Nanobody variants against an inorganic diphosphatase

The target was an inorganic diphosphatase, an enzyme that hydrolyses pyrophosphate. The site lay mainly on its strands and neighbouring loops, with a small contribution from a helix. All structures and outcomes described here were computed, not measured.

Target sequence: MQEFTDAKTFLGKMVHIKIDRPKGSSHPKSPDLIYKVNYGYVPDVKAPDGDELDAYLLGVDKPVEEFVGVCIAVIHRTNDNDDKLIIVPEGKEYSDEEIRELTYFQEQYFKSEIIRK

Starting nanobody: QVQLQESGGGLVQPGGSLRLSCAASGFTFSYSLMSWVRQAPGEGREWVSSIAGSRGYKYYADSVKGRFTIARDNVKNTLYLLMDSLKSDDTAVYYCAKSYTFTPGNVDAGYWGQGTQVTVSS

Backbone model:
């Protein structure tokens, strides 16, 4: 059993995620934060901070409960160990600028870099 | 505690069929990404097939598409690999894995079974 997994190992791979913050839902501790995209985590994978490895799902307009897609990027928050995967439907492409726009609703509060394969 | 146990391997002639089984326990089987991975003598592990999610998304390596079928029985917590039209190149130890990712030629998994030998020989 791994204690944690480096988010960069997911780049370029198909990943199954569970969605616990569907598009349109609010953050439990910050009710004004509305998820503009589906957001969730990789089941049974721990990030270095001991929490589950989180993921944004882009390119899926309806709220969903799970998805299998390609990890095209990692948002690396430069001042903590809480990296986020960027998961998209197979064959979809997103520029860094598009990723920033789609995740701004949450990422605006953190300093980060976008990591590609 | 996660446990995975493969069975159903054996010796078969080219063109024959086998069904592999993997009994699983210690986790929520129906939500897990499950994979079959094989390793031929002297070679690295090769991803064969994956099944993911509650809706049963199925994926196959190009080398086995149309010949192998992955399936899952959530009542019995058992993963299957139905292998048809077997070739000598399919000779390998086949592993059941509770995995995190998959791509052609690569799979990351937290738990592996002990493997079951499949030998295709005339």
């Amino acid at each position: 059993m791994q204690e944690f997994t480096d988010a960069k190992t997911f780049l370029g791979k198909m990943v199954h995620i569970k969605i616990d913050r569907p598009k349109g839902s609010s953050h439990p501790k910050s009710p004004d934060l509305i998820y503009k995209v589906n957001y969730g985590y990789v089941p049974d994978v721990k990030a270095p901070d001991g929490d589950e490895l989180d993921a944004y799902l882009l390119g899926v307009d309806k709220p969903v409960e799970e998805f299998v897609g390609v990890c095209i990027a990692v948002i690396h928050r430069t001042n903590d160990n809480d990296d986020k995967l960027i998961i998209v439907p197979e064959g979809k492409e997103y520029s860094d600028e598009e990723i920033r726009e789609l995740t701004y609703f949450q990422e605006q509060y953190f300093k980060s870099e976008i990591i590609r394969k | 505690q996660v446990q995975l146990q493969e069975s159903g391997g054996g010796l078969v002639q080219p063109g024959g069929s086998l069904r592999l089984s993997c009994a699983a326990s210690g986790f929520t089987f129906s939500y897990s990404l499950m994979s079959w991975v094989r390793q031929a003598p002297g070679e690295g592990r090769e991803w064969v097939s994956s099944i993911a999610g509650s809706r049963g998304y199925k994926y196959y390596a190009d080398s086995v598409k149309g010949r192998f079928t992955i399936a899952r029985d959530n009542v019995k917590n058992t993963l299957y690999l139905l292998m048809d039209s077997l070739k000598s190149d399919d000779t390998a130890v086949y592993y059941c894995a509770k995995s995190y990712t998959f791509t052609p030629g690569n799979v990351d998994a937290g738990y592996w079974g002990q493997g079951t030998q499949v030998t295709v020989s005339s």

Numbering is sequential along each chain. At the start, the binder's CDR3 lay against target Phe10, Lys13, Met14 and Val45 and formed salt bridges with Lys13 and Asp44, while CDR2 met target Met14, His16, Glu66 and Val68. Each variant was made from, and compared with, the best design up to that point, called the working design.

Variant 1. Phe102→Lys + Asp108→Val changed two CDR3 residues. Phe102 had rested against target Met14 and paired with its backbone, and Asp108 had formed the salt bridge with target Lys13. The variant underperformed in silico and was dropped. It could not be placed reliably on the target, and the effects of the two substitutions could not be separated.

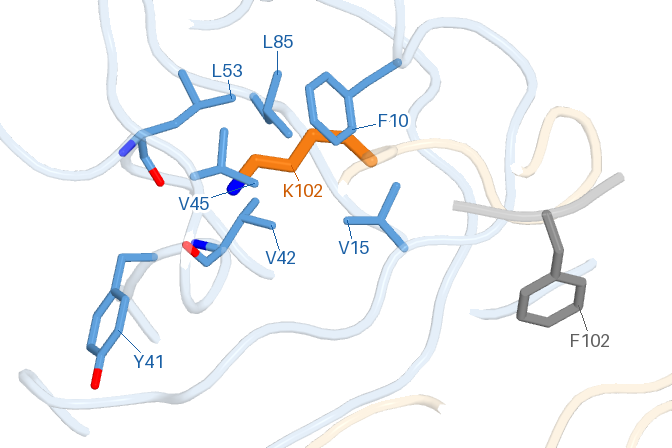
Phe102→Lys is overlaid on the earlier pose near target Phe10, Val15, Val42 and Val45, with the old side chain gray, the new one orange and target residues blue. These views use one predicted model apiece and draw its polar contacts as dashes; the description keeps to bonds found in a majority of the models.

Variant 2. Tyr31→Asp replaced a CDR1 ring that only grazed target His16 and Lys18. It outperformed the start in silico by a wide margin and became the working design. Asp31 made a salt bridge with Lys18 and a backbone hydrogen bond to His16, suggesting that a short polar group suited this basic spot better than the ring.

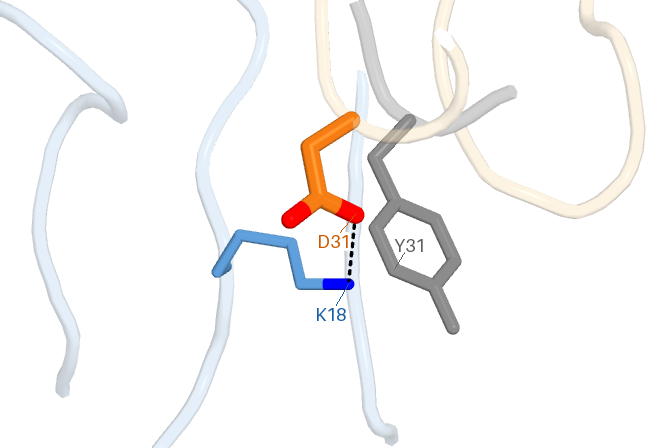
Tyr31→Asp is shown beside target Lys18.

Variant 3. Asp31→Ile put a branched hydrocarbon in place of that partner for target Lys18 and His16. It greatly underperformed in silico, so Asp31 stayed. No dependable pose emerged, but isoleucine has no polar group to offer a lysine's charged tip.

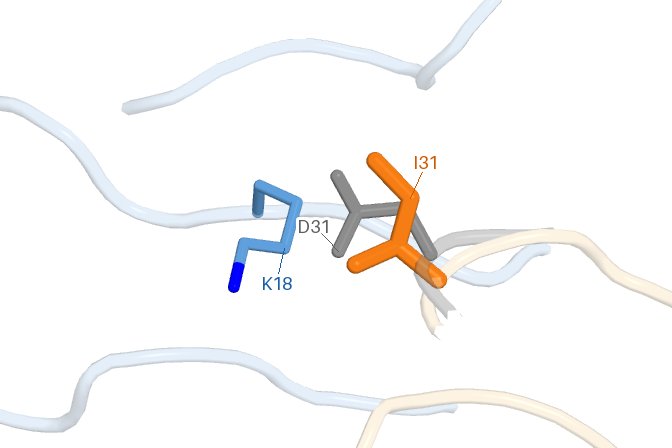
Asp31→Ile is shown beside target Lys18.

Variant 4. Gly110→Thr added a side chain at a CDR3 position that had just brushed target Glu3. This outperformed the working design in silico and was carried forward. Thr110 had no persistent target contact, but binder Ser32 and Lys98 gained contacts with target Asp44, and binder Tyr100 with target Thr5. The benefit was perhaps indirect, through a less flexible loop.

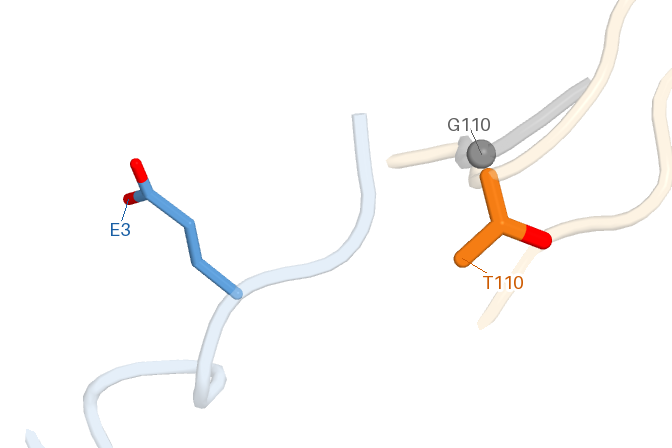
Gly110→Thr appears with target Glu3.

Variant 5. Asp108→Val, now on its own, removed the carboxylate paired with target Lys13. The variant underperformed heavily in silico and was set aside. Valine hardly reached the lysine, and the new contacts of binder Ser32 and Lys98 with target Asp44 disappeared. The charge pair probably helped anchor CDR3.

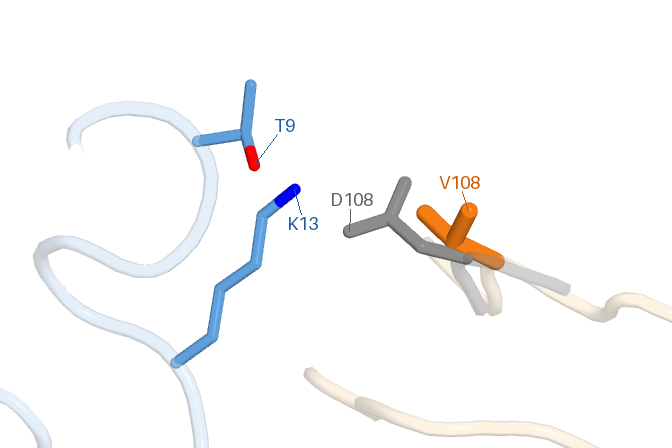
Asp108→Val is drawn with target Thr9 and Lys13.

Variant 6. Lys98→Arg + Phe102→Met altered the CDR3 partner of target Asp44 and the ring lying on target Met14 and Val68. In silico it roughly matched the working design, which was retained. Arg98 preserved the salt bridge, while Met102 kept the packing and backbone pairing with Met14 but not the Val68 contact. Binder Asp31 also made a backbone hydrogen bond to target His16. Conserving charge and hydrophobic character apparently sufficed.

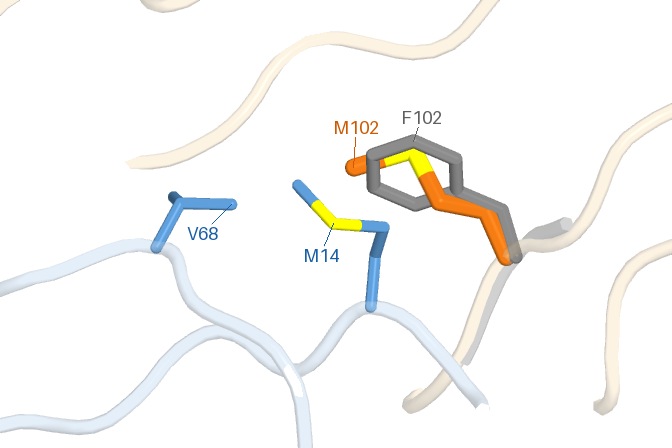
Phe102→Met is shown with target Met14 and Val68.

Variant 7. Asp31→Val + Phe102→Ile placed β-branched residues where the binder had paired with target Lys18 and covered target Met14 and Val68. The pair underperformed by a large margin in silico and was discarded. There was no trustworthy pose to inspect. Losing polarity at position 31 may have been enough, as in variant 3, leaving the effect of Ile102 unknown.

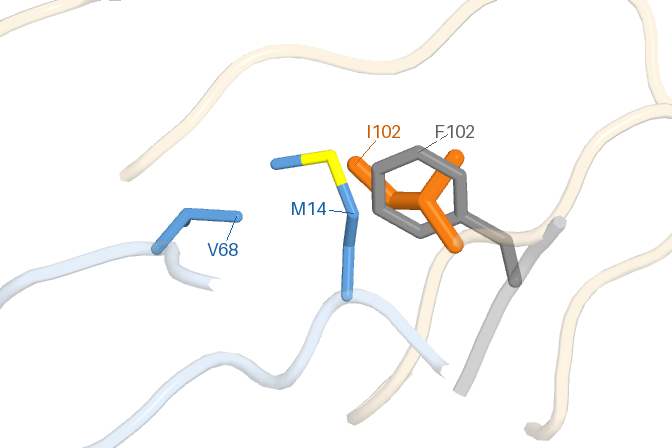
Phe102→Ile is shown with target Met14 and Val68.

Variant 8. Gly53→Arg introduced a long, charged side chain where CDR2 had lightly touched target His16 and Glu66. It strongly underperformed in silico, and glycine stayed. The complex could not be modelled with confidence. Despite the nearby acid, there may have been no room for arginine, or the turn may have needed glycine's backbone freedom.

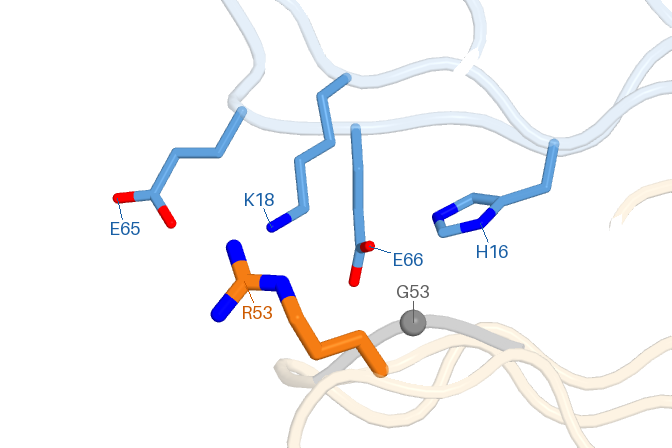
Gly53→Arg appears among target His16, Lys18, Glu65 and Glu66.

Variant 9. Thr101→Ser removed a methyl group from a CDR3 residue resting on target Phe10 and Lys13. It outperformed the working design in silico and replaced it. Ser101 lay against Phe10 and Val15, binder Leu33 met target His16, and binder Tyr57 engaged target Glu66 and Phe67, while binder Ser32 and Ser54 lost their hydrogen bonds to the target. The smaller residue may have let the interface settle differently.

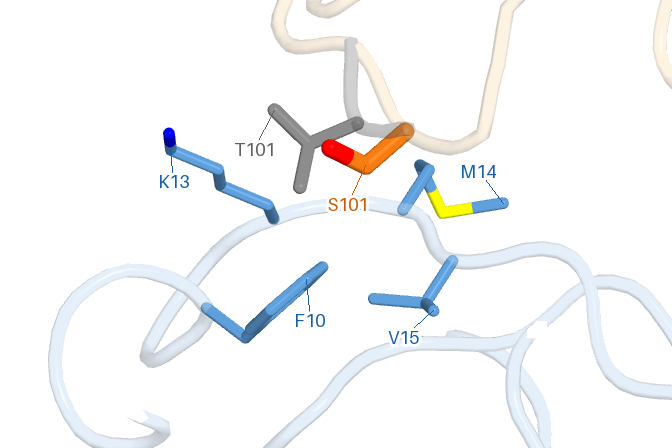
Thr101→Ser is drawn with target Phe10, Lys13, Met14 and Val15.

Variant 10. Lys98→Val took away the positive charge facing target Asp44. In silico the variant underperformed badly, and it was not kept. Valine still touched Asp44 but could not form a salt bridge, and contacts shifted across CDR1 and CDR2. Given the earlier tolerance of arginine, charge seemed to be what mattered here.

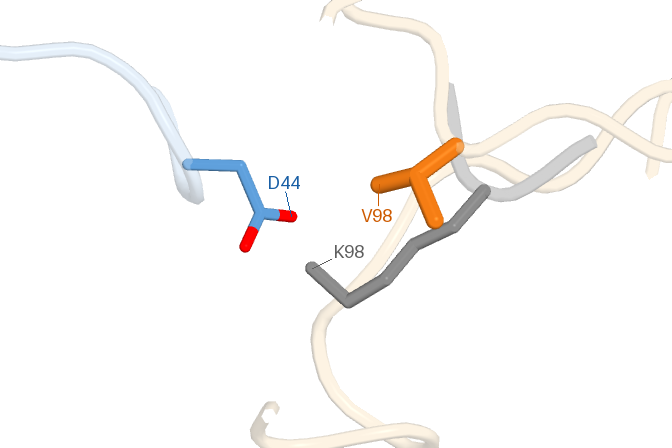
Lys98→Val is shown beside target Asp44.

Variant 11. Ser99→Gly changed a CDR3 residue with no lasting target contact. It greatly underperformed in silico, so serine remained. Glycine made no contact either, but among several shifts, neighbouring Tyr100 lost its backbone pairing with target His16, and binder Tyr57 its hydrogen bond to target Glu66. Added flexibility may have unsettled the loop.

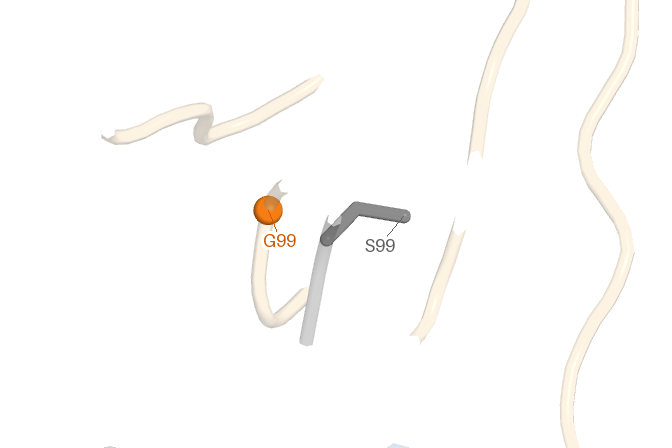
Ser99→Gly is shown with no target residue close enough to draw.

Variant 12. Ala52→Ser + Ser101→Thr added a hydroxyl to a CDR2 residue lying on target His16 and restored the methyl beside target Phe10 and Val15. The combination outperformed in silico and became the working design. Ser52 hydrogen-bonded to target Glu66, which binder Arg55 also engaged as Tyr57 lost its contacts. Thr101 touched Phe10, Lys13 and Val15. Since serine had earlier been preferred at 101, Ser52 was a plausible source of the gain, though it was not added alone.

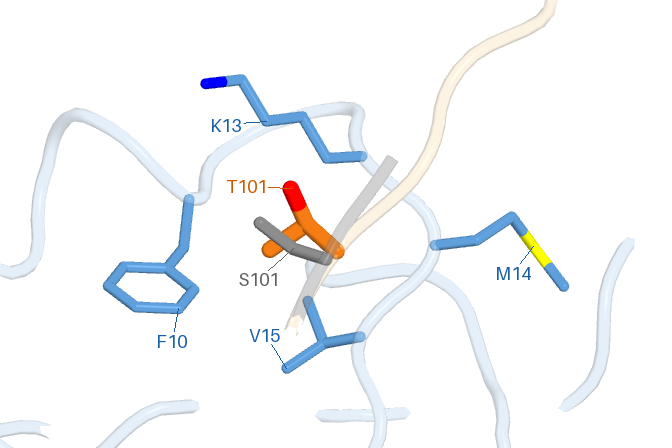
Ser101→Thr is drawn with target Phe10, Lys13, Met14 and Val15.

Variant 13. Asp31→Asn + Asn106→Asp neutralised the partner of target Lys18 and charged a CDR3 position that had no stable contact. The result was about level in silico, leaving the working design unchanged. Asn31 still lay against Lys18 and hydrogen-bonded to it, while Asp106 stayed unengaged. In this combination, a hydrogen bond apparently could stand in for the salt bridge.

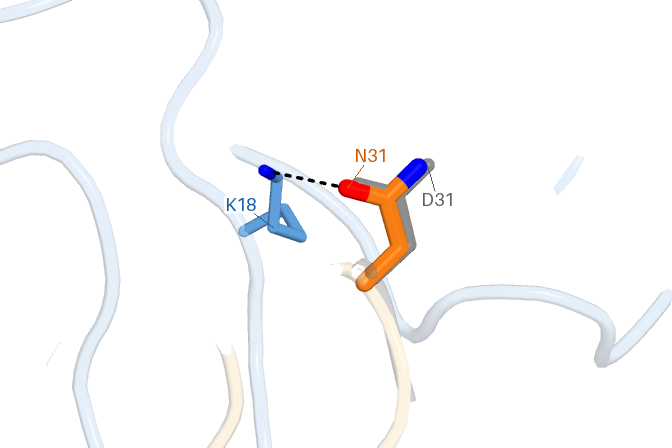
Asp31→Asn is shown beside target Lys18.

Variant 14. Tyr100→Asn + Phe102→Leu replaced two CDR3 aromatics, the first covering target Phe10, Val42 and Val45, the second target Met14 and Val68. This underperformed severely in silico and was dropped. Both backbone pairings survived, and Asn100 touched Val42 and hydrogen-bonded to the backbone of target Pro43. The rings' other packing vanished, as did that of binder Thr103 on target Lys13, pointing to lost nonpolar contact without singling out either substitution.

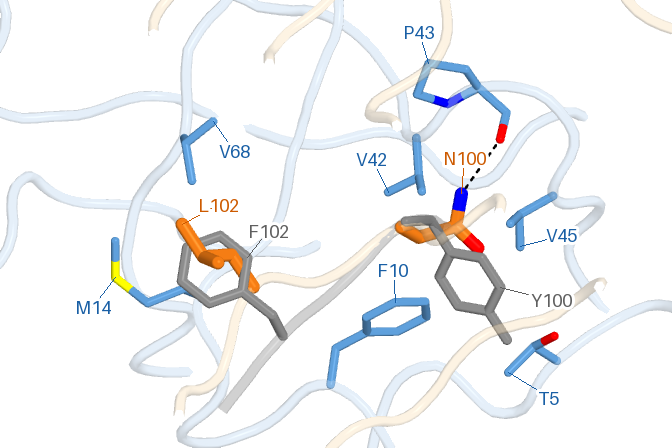
Tyr100→Asn + Phe102→Leu appears with target Phe10, Met14, Val42, Pro43, Val45 and Val68.

Variant 15. Leu33→Val shortened a CDR1 side chain that leaned on target His16. The variant underperformed by a wide margin in silico, and leucine was kept. With no reliable pose the cause remained uncertain, although valine may have been too short to reach the histidine.

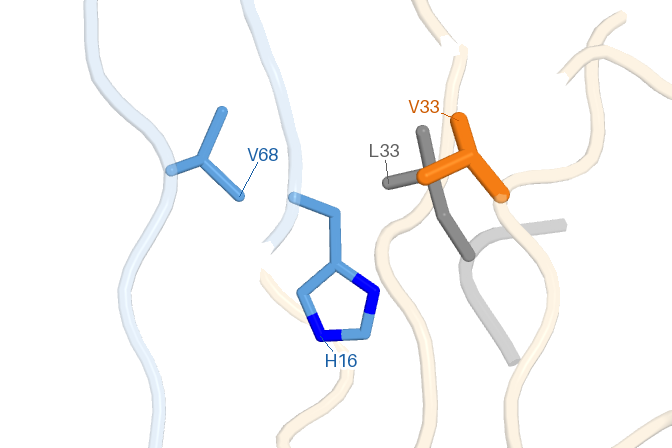
Leu33→Val is shown with target His16 and Val68.

Variant 16. Tyr100→Lys changed the residue that covered target Phe10, Val42 and Val45 and paired with the backbone of His16. It strongly underperformed in silico and was set aside. Lysine retained only the Val45 contact, and binder Asp31 lost its packing against target Lys18. A flexible, charged chain was probably a poor substitute for a broad ring on this hydrophobic patch.

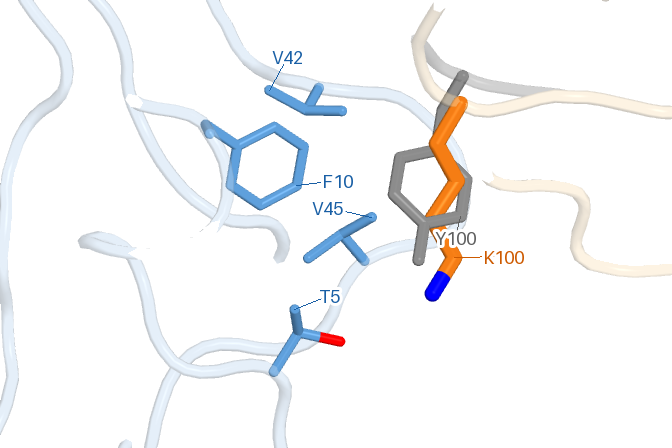
Tyr100→Lys is drawn with target Thr5, Phe10, Val42 and Val45.

Variant 17. Thr103→Val exchanged a hydroxyl for a methyl in a CDR3 residue lying against target Lys13. In silico it underperformed heavily, so threonine stayed. Valine touched the same lysine, and the contacts did not explain the result.

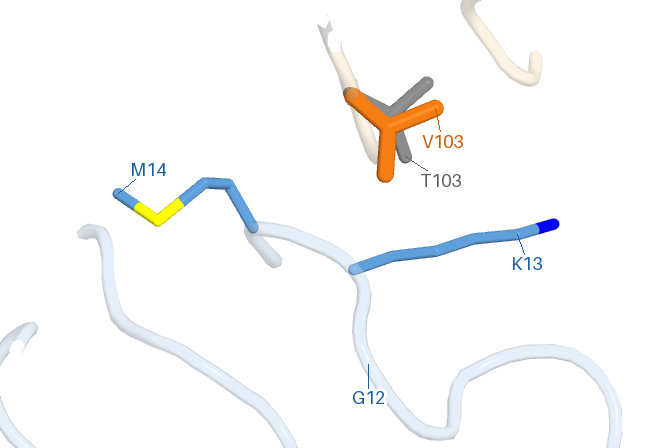
Thr103→Val appears with target Gly12, Lys13 and Met14.

Variant 18. Arg55→Lys + Thr101→Tyr changed a CDR2 partner of target Glu66 and enlarged the residue beside target Phe10, Lys13 and Val15. The variant greatly underperformed in silico and was discarded. Yet the old contacts persisted, Lys55 added a salt bridge with target Glu65, and Tyr101 reached target Thr9 and hydrogen-bonded to Lys13. These gains did not account for the outcome; crowding by tyrosine was one untested possibility.

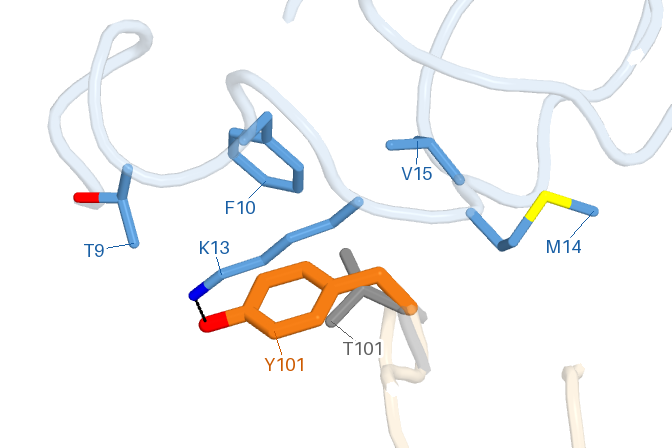
Thr101→Tyr is drawn with target Thr9, Phe10, Lys13, Met14 and Val15.

Variant 19. Ser52→Gly removed the side chain hydrogen-bonded to target Glu66. It underperformed in silico and was not adopted. Glycine only skimmed target Val68, and although binder Tyr57 settled onto target Glu66, Phe67 and Val68, binder Asp31 and Thr101 lost some packing. This supported a useful role for the serine hydroxyl.

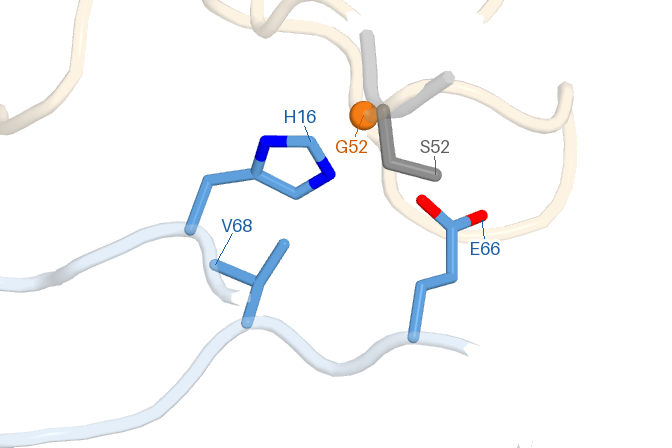
Ser52→Gly is shown with target His16, Glu66 and Val68.

The best design overall was variant 12, which differed from the start by Tyr31→Asp + Ala52→Ser + Gly110→Thr. It far outperformed the start in silico, and its interface was predicted with confidence.

Final nanobody: QVQLQESGGGLVQPGGSLRLSCAASGFTFSDSLMSWVRQAPGEGREWVSSISGSRGYKYYADSVKGRFTIARDNVKNTLYLLMDSLKSDDTAVYYCAKSYTFTPGNVDATYWGQGTQVTVSS

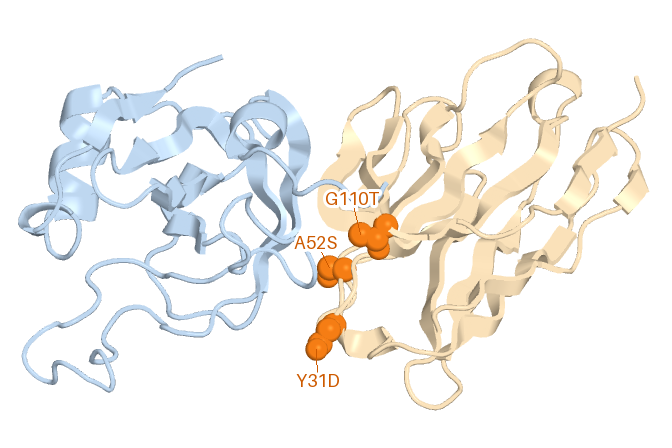
The whole final complex is shown with the target pale blue, the binder pale orange and the side chains that differ from the start as orange spheres.

The predictions favored a CDR3 that paired its backbone with target Met14 and His16 while covering nonpolar surface. That meant tyrosine at binder position 100, over target Phe10, Val42 and Val45, a small serine or threonine at binder 101, and phenylalanine, or possibly methionine, at 102. Around this core they favored complementary polar groups: a positive residue at binder 98 for target Asp44, aspartate at 108 for target Lys13, aspartate or perhaps asparagine at 31 for target Lys18, and serine at 52 for target Glu66. They also favored binder Leu33, Gly53 and Thr103, along with Ser99 and Thr110, which may have supported the loop without steadily touching the target. The changes to avoid, by these predictions, were hydrophobic residues at binder 31, 98 or 108, loss of the ring at 100, arginine at 53, glycine at 52 or 99, and even the seemingly mild valine at 33 or 103.